# Antibody Fv designs against an excisionase family DNA binding domain

The target is an excisionase family DNA binding domain-containing protein from Pseudomonadota.

Target sequence: MNQQHLQRGAQPPQSDLLTTEQAAAYLGVKPRSLEVWRCVGRYGLPYLKVGRLVRYRQSDLDAFLERNVRVDHAA

Starting Fv, with heavy (H:) and light (L:) chains each numbered sequentially: VH: EVQLQQSGPELVKPGASVKMSCKASGYDFTSYTMHWVKQKPGQGLEWIGFIYPASGNEKYNEKFKGKATLTSDKSSSTAYMELSSLTSKDSAVYYCARLSEDDDLQAYWGQGTTLTVSS VL: DVLMTQTPLSLPVSLGDQASISCRSSQSLLDDDDDNMLEWYLQKPGQSPKLLIYKASERASGVPDRFSGSGSGTDFTLKISRVEAEDLGVYYCFQDQHEPLTFGGGTKLEIK

Co-folded model of the target and the binder:
Amino acid sequence: MNQQHLQRGAQPPQSDLLTTEQAAAYLGVKPRSLEVWRCVGRYGLPYLKVGRLVRYRQSDLDAFLERNVRVDHAA
Amino acid sequence: EVQLQQSGPELVKPGASVKMSCKASGYDFTSYTMHWVKQKPGQGLEWIGFIYPASGNEKYNEKFKGKATLTSDKSSSTAYMELSSLTSKDSAVYYCARLSEDDDLQAYWGQGTTLTVSS
Amino acid sequence: DVLMTQTPLSLPVSLGDQASISCRSSQSLLDDDDDNMLEWYLQKPGQSPKLLIYKASERASGVPDRFSGSGSGTDFTLKISRVEAEDLGVYYCFQDQHEPLTFGGGTKLEIK
């Protein structure tokens, strides 16, 4: 069981670092997609190694989303 | 326009090391991985690995672990590859490449750096 | 490693002919969104590879519509409807779904 992020009203799971599962949920993609992206170098989304663990900075996820904003016919 | 400009040809002796460069322009260098590819004369293409310029994280084809070292310098938008303990088997053209992503509609390759290892 | 097998190895043609090149992978190249992570490149003599097709069937920017890609999973085909002199060179398929990333062995398109 995870800490309180399974709880209602919880903030993002922790201050600046997310697990692969948490980062995938934040981006709206499958966790396996992030695993593949790391292995094949797709999309340039940075990650950290903390020992053998992979973590994502919230700021990197936000920057990734920002550069992938598309302006359509409303622009 | 996106351009990848590679350093010039290298002629080196066996046992030496060489460091070649790939300078990127026309895009945000830290938003994409940079890949490196080997092509021996008259032969096919072989993926070496890539680097994330934003973090410095790298991945290598197992065949090139211990042979190739990938680095980058964000301030100059330049990726580097160092090849060590050179032998004649390392003689090849080496490309840097920014590979295609979903909405790019394009891939970008440097012009290649020719490495000749001879005694 | 995912093996990428191209056939034929050499494809002699007359200008204006249709050409067809096959690429088979030892594992499925479908990602979690059912996109085929397969690309086709052309390398002309003395040049860097140039992207023709990505996601098996999508033409890259500036690529003429005489180039078309098809296939899914493990079997892929590149077709050129009317070969022109600028189409001559070596064609490679490439996958970026599985580490290590791998290229096919190449198919040389040359004049008969």
């Amino acid at each position: 069981m995870n800490q309180q992020h399974l709880q209602r009203g919880a903030q993002p799971p922790q201050s600046d670092l997310l697990t692969t599962e948490q980062a995938a949920a934040y981006l709206g993609v499958k966790p396996r997609s992030l695993e593949v992206w790391r292995c094949v170098g797709r999309y340039g989304l940075p990650y950290l190694k903390v020992g053998r663990l992979v973590r994502y900075r919230q700021s990197d996820l936000d920057a990734f989303l920002e550069r992938n904003v598309r302006v359509d016919h409303a622009a | 326009e996106v351009q990848l400009q590679q350093s010039g040809p290298e002629l080196v002796k066996p046992g030496a090391s060489v460091k070649m460069s790939c300078k990127a322009s026309g895009y945000d260098f830290t938003s994409y991985t940079m890949h490196w590819v080997k092509q021996k004369p008259g032969q096919g293409l072989e993926w070496i690995g890539f680097i994330y310029p934003a973090s410095g994280n790298e991945k290598y084809n197992e065949k090139f672990k211990g042979k190739a070292t990938l680095t980058s310098d964000k301030s100059s938008s330049t990726a580097y590859m160092e090849l060590s303990s050179l032998t004649s088997k390392d003689s090849a053209v080496y490309y840097c490449a920014r590979l295609s992503e979903d909405d790019d509609l394009q891939a970008y390759w440097g012009q290649g750096t020719t490495l000749t290892v001879s005694s | 490693d995912v093996l990428m097998t191209q056939t034929p190895l050499s494809l002699p043609v007359s200008l204006g002919d249709q050409a067809s090149i096959s690429c088979r992978s030892s594992q499925s190249l479908l990602d979690d969104d059912d996109d085929n992570m397969l690309e086709w490149y052309l390398q002309k003599p003395g040049q860097s590879p140039k992207l023709l097709i990505y996601k098996a069937s999508e033409r890259a920017s500036g690529v003429p519509d005489r180039f078309s890609g098809s296939g899914s999973g493990t079997d892929f085909t590149l077709k050129i409807s009317r070969v022109e002199a600028e189409d001559l060179g070596v064609y490679y398929c490439f996958q970026d779904q599985h580490e290590p990333l791998t290229f096919g062995g190449g198919t040389k398109l040359e004049i008969k």

Every structure and effect described here is a prediction, and none rests on a binding measurement.

## Design 1: K to R at position H:59, L to G at position L:101

Replacing K with R at position H:59 and L with G at position L:101 is strongly disfavored by the calculation. Originally, H:K59 grazes target R38, C39 and Y47, and L:L101 rests against target V40. The variant cannot be placed reliably. Glycine removes a hydrophobic partner for V40, a plausible cause, although the arginine may also contribute. Neither replacement is kept.

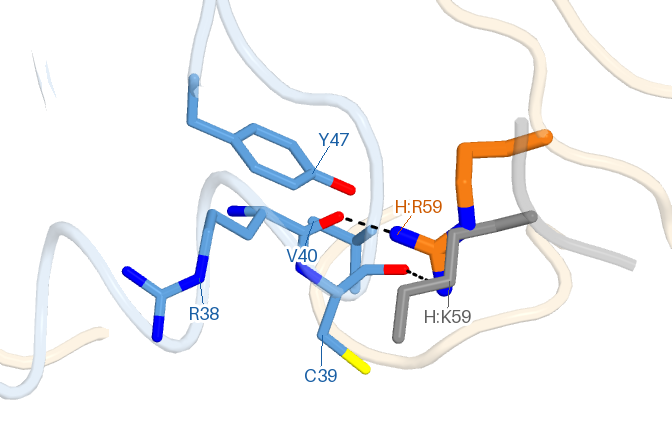
K to R at position H:59 near target R38, C39, V40 and Y47, with the old side chain gray, the new one orange and target residues blue. The close-ups each come from a single predicted structure, whose polar contacts are dashed; some don't hold up in repeat predictions, and the text doesn't count them.

## Design 2: E to F at position L:99

E to F at position L:99, in CDR-L3, is far inferior by the score. The glutamate lies against helical C39 of the target, whereas the phenylalanine variant has no dependable docked arrangement. A bulky, rigid ring may fit poorly here, or the charge may be missed. The starting Fv remains the best design so far.

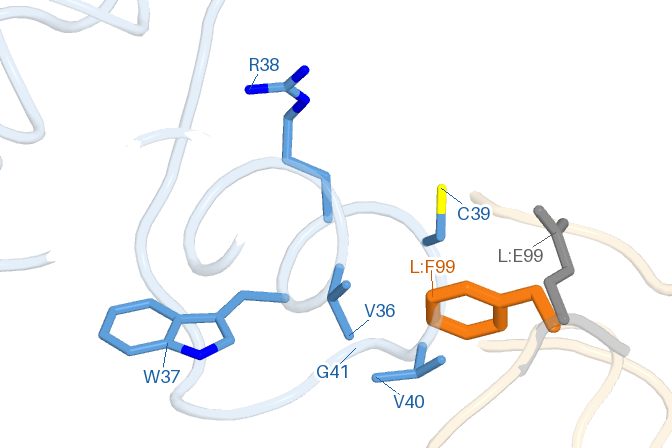
E to F at position L:99, overlaid on the earlier pose, with target V36 through G41.

## Design 3: S to Y at position H:31, D to G at position H:104

The calculation favors S to Y at position H:31 combined with D to G at position H:104. Like serine, H:Y31 touches target R67 and hydrogen-bonds to it through the backbone. Position H:104, in CDR-H3, makes no lasting target contact either way. Tyrosine could offer arginine more surface, and glycine could relax the loop, but the unchanged contacts do not explain the gain. Both replacements carry forward.

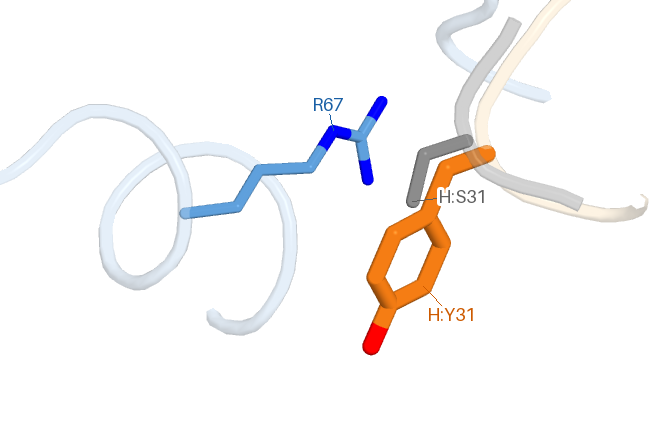
S to Y at position H:31, with target R67.

## Design 4: Y to N at position H:52, M to R at position L:37

With Y to N at position H:52 and M to R at position L:37, the design is superior by the score. H:Y52, in CDR-H2, covers target G44 through Y47 and hydrogen-bonds to the target W37 backbone. The smaller H:N52 touches only G44 and bonds to its backbone. Nearby, H:S55 takes over from H:A54 against target P46, while H:D102 stops packing against target Y43.

L:R37 retains methionine's contact with target R42 but brings two positive charges close together. A better loop fit may outweigh that repulsion, though the two effects cannot be separated. This becomes the best design so far.

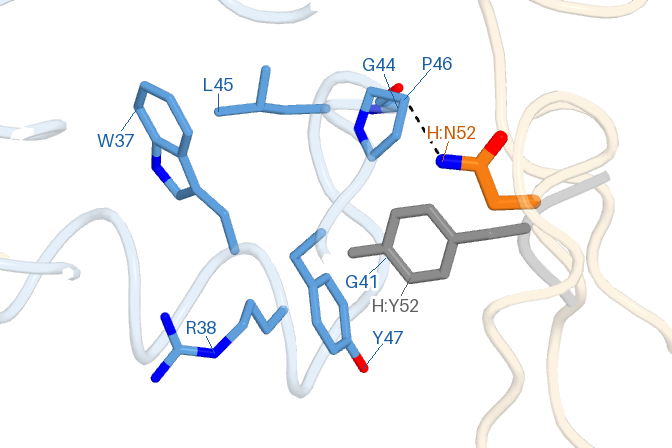
Y to N at position H:52, with target W37, R38, G41 and G44 through Y47.

## Design 5: H to A at position H:35, N to V at position H:57

H to A at position H:35 together with N to V at position H:57 proves heavily disfavored by the calculation. H:H35 only brushes target V40 and G41, while H:N57 lies against target Y47 and hydrogen-bonds to its backbone. No trustworthy complex emerges for the variant. Valine's side chain cannot hydrogen-bond, and alanine may leave a cavity, so either could be responsible. Both are discarded.

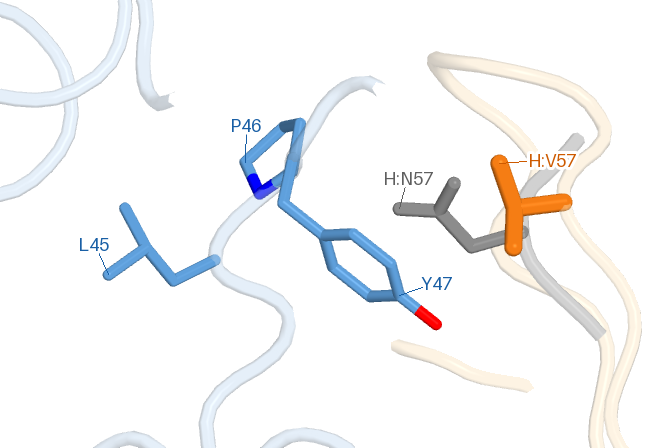
N to V at position H:57, overlaid on the earlier pose, with target L45, P46 and Y47.

## Design 6: D to P at position H:102, L to F at position L:101

D to P at position H:102, paired with L to F at position L:101, is much inferior by the score. H:D102 hydrogen-bonds to target Y43 and L:L101 contacts V40, but the variant's placement is too uncertain to assign contacts. Proline removes the carboxylate and constrains CDR-H3, and phenylalanine may crowd V40. Both designs altering L:101 fare badly, although each includes another replacement. The pair is dropped.

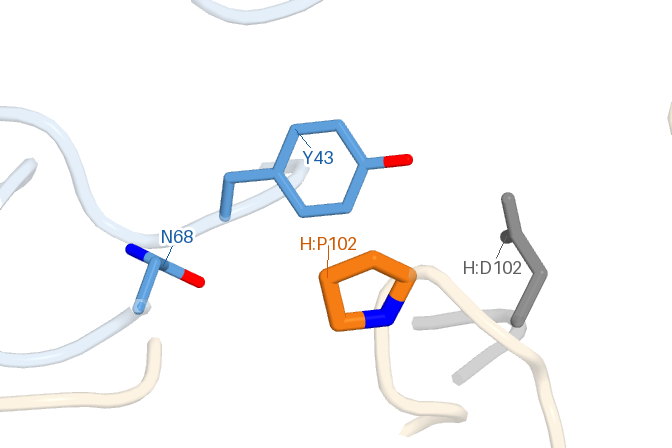
D to P at position H:102, overlaid on the earlier pose, with target Y43 and N68.

## Design 7: Y to N at position H:31

Y to N at position H:31 leaves the score essentially unchanged. Both residues lie against target R67, so this CDR-H1 contact apparently needs no aromatic ring. That also cautions against crediting tyrosine alone for the gain in design 3. H:Y31 stays.

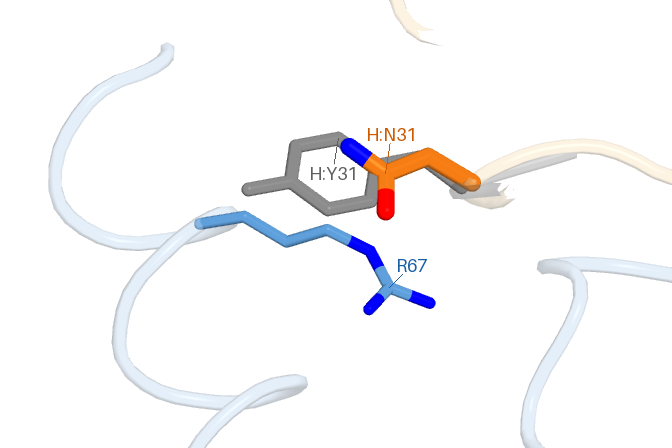
Y to N at position H:31, with target R67.

## Design 8: R to Y at position L:37

The calculation neither favors nor disfavors R to Y at position L:37. Tyrosine preserves the contact with target R42 without the clash of charges, and L:D33 gains a salt bridge to target K30. These seemingly helpful changes yield no net benefit, suggesting that charge at this CDR-L1 position matters little. L:R37 is retained.

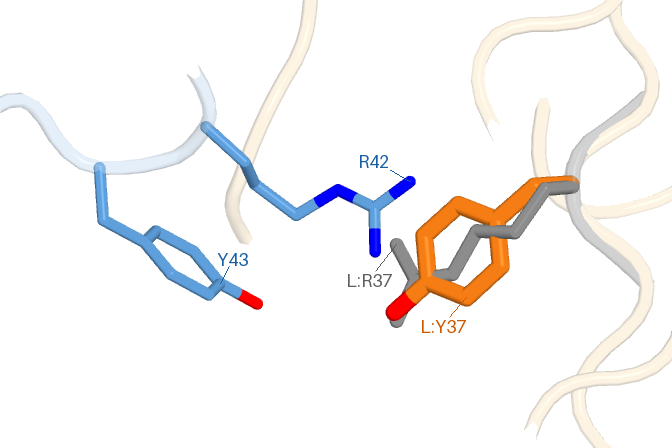
R to Y at position L:37, with target R42 and Y43.

## Design 9: N to I at position H:52

After N to I at position H:52, the score is about level with the best design so far. Isoleucine loses the hydrogen bond to the target G44 backbone but touches both G44 and P46, and H:T33 now bonds to that backbone instead. This compensation may explain why a nonpolar residue serves equally well. H:N52 remains.

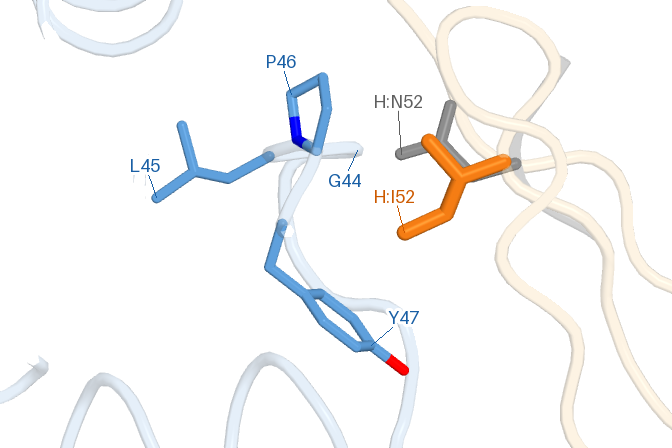
N to I at position H:52, with target G44 through Y47.

## Design 10: L to M at position H:105

L to M at position H:105 is neutral in the calculation. Neither side chain engages the target consistently, so little effect is expected from this hydrophobic exchange. H:D102 regains its packing against target Y43, without evident benefit. The replacement is not adopted.

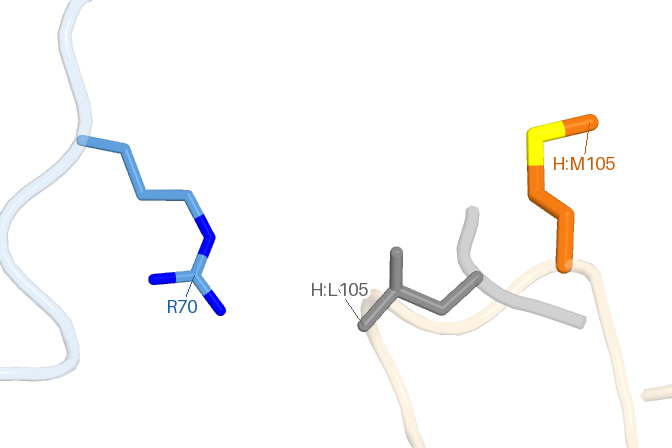
L to M at position H:105, with target R70.

## Design 11: Y to F at position H:32, E to Q at position H:101

Combining Y to F at position H:32 with E to Q at position H:101 makes no appreciable difference to the score. Neither ring at H:32 holds a target contact. H:Q101, like glutamate, sits against target Y43 and hydrogen-bonds to its backbone, so the charge appears dispensable. H:N52 loses its packing against G44. Neither replacement carries forward.

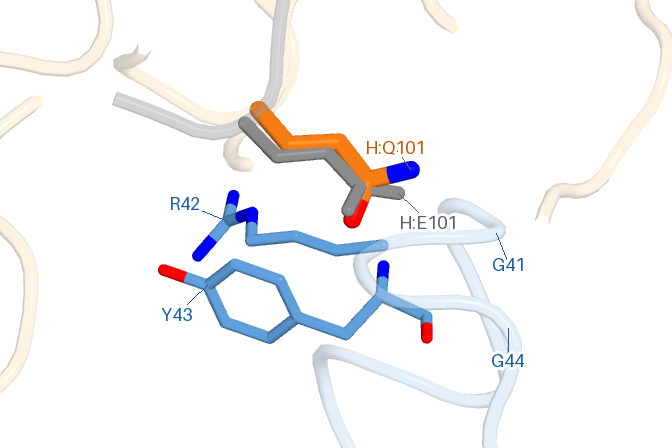
E to Q at position H:101, with target G41 through G44.

## Design 12: S to D at position H:55

S to D at position H:55 is favored by the calculation. Aspartate keeps serine's contact with target P46 and adds a hydrogen bond to the Y47 backbone, while H:A54 returns to P46. A carboxylate is well suited to accepting a bond from an exposed backbone NH, and a firmer hold on this loop probably explains the gain. This is the new best design so far.

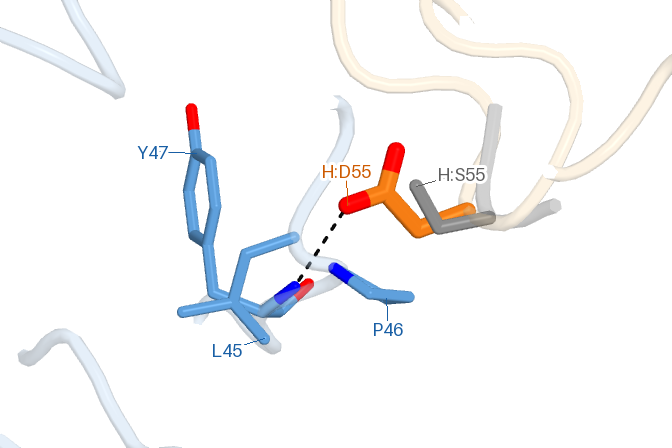
S to D at position H:55, with target L45, P46 and Y47.

## Design 13: D to I at position L:96, E to D at position L:99

D to I at position L:96 plus E to D at position L:99 is neither superior nor inferior by the score. Isoleucine forfeits the salt bridge to target R42, but the binder's backbone still hydrogen-bonds to that residue. The shorter L:D99 only skims target C39 and V40. The salt bridge thus seems optional, and L:99 accepts a smaller acid in this pairing. Neither replacement is kept.

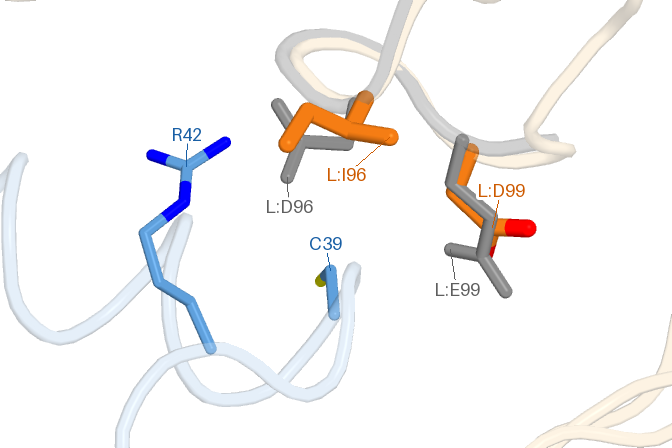
D to I at position L:96 and E to D at position L:99, with target C39 and R42.

## Design 14: E to Q at position H:101, D to G at position L:96

The calculation is indifferent to E to Q at position H:101 with D to G at position L:96. Glutamine again preserves the contacts with target Y43. Glycine keeps the backbone hydrogen bond to target R42, and L:D31 supplies a salt bridge in place of the lost one, which may cushion the change. The best design so far stands.

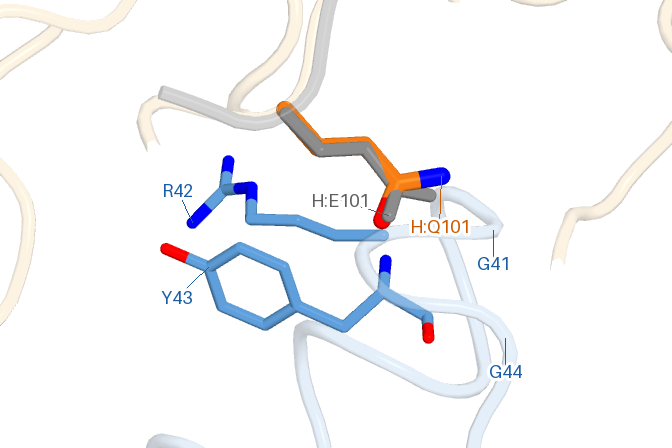
E to Q at position H:101, with target G41 through G44.

## Design 15: Y to N at position H:31, D to E at position L:32

Y to N at position H:31 alongside D to E at position L:32 gives much the same score. H:N31 still touches target R67. L:E32 maintains aspartate's contacts with target K30 and R32, including the R32 salt bridge, and adds a contact with S33 and a backbone hydrogen bond to K30. The additions bring no detectable advantage, so the pair is not adopted.

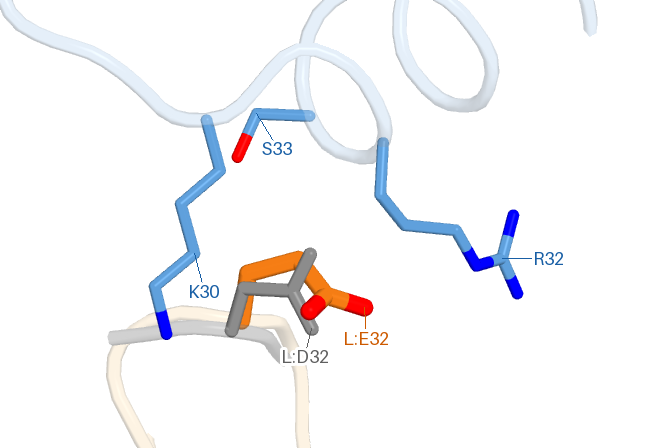
D to E at position L:32, with target K30, R32 and S33.

## The resulting Fv

Design 12 is the overall best, far superior to the start by the score and with a confidently predicted interface. It carries H:Y31, H:N52, H:D55, H:G104 and L:R37.

Final sequence: VH: EVQLQQSGPELVKPGASVKMSCKASGYDFTYYTMHWVKQKPGQGLEWIGFINPADGNEKYNEKFKGKATLTSDKSSSTAYMELSSLTSKDSAVYYCARLSEDDGLQAYWGQGTTLTVSS VL: DVLMTQTPLSLPVSLGDQASISCRSSQSLLDDDDDNRLEWYLQKPGQSPKLLIYKASERASGVPDRFSGSGSGTDFTLKISRVEAEDLGVYYCFQDQHEPLTFGGGTKLEIK

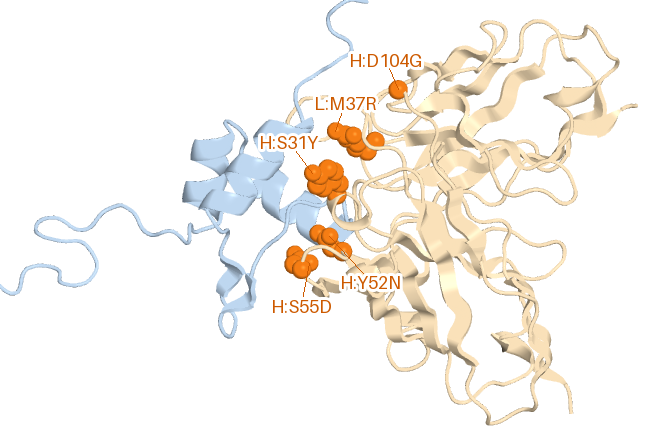
The final complex, with the target pale blue, the binder pale orange and side chains that differ from the start as orange spheres.

## What the predictions favor

The modelled interface centers on the target loop from G41 to Y47, whose backbone takes hydrogen bonds from H:T33, H:N52, H:D55, H:N57 and H:E101. The predictions favor compact polar side chains here, most clearly aspartate at H:55. Isoleucine also serves at H:52, and glutamine at H:101. H:D102 adds a hydrogen bond to Y43.

Target C39 and V40 are covered by aromatic H:F50, acidic L:E99 and aliphatic L:L101. Among the target's basic residues, R32 pairs with either acid at L:32, R67 accepts tyrosine or asparagine at H:31, and R42 keeps its hydrogen bond to the L:96 backbone with every side chain tried. Extra contacts or salt bridges do not by themselves promise stronger predicted binding.

The clearest replacement to avoid is phenylalanine at L:99. Changing L:L101, H:N57, H:D102, H:H35 or H:K59 also looks risky, although each was altered only as part of a pair.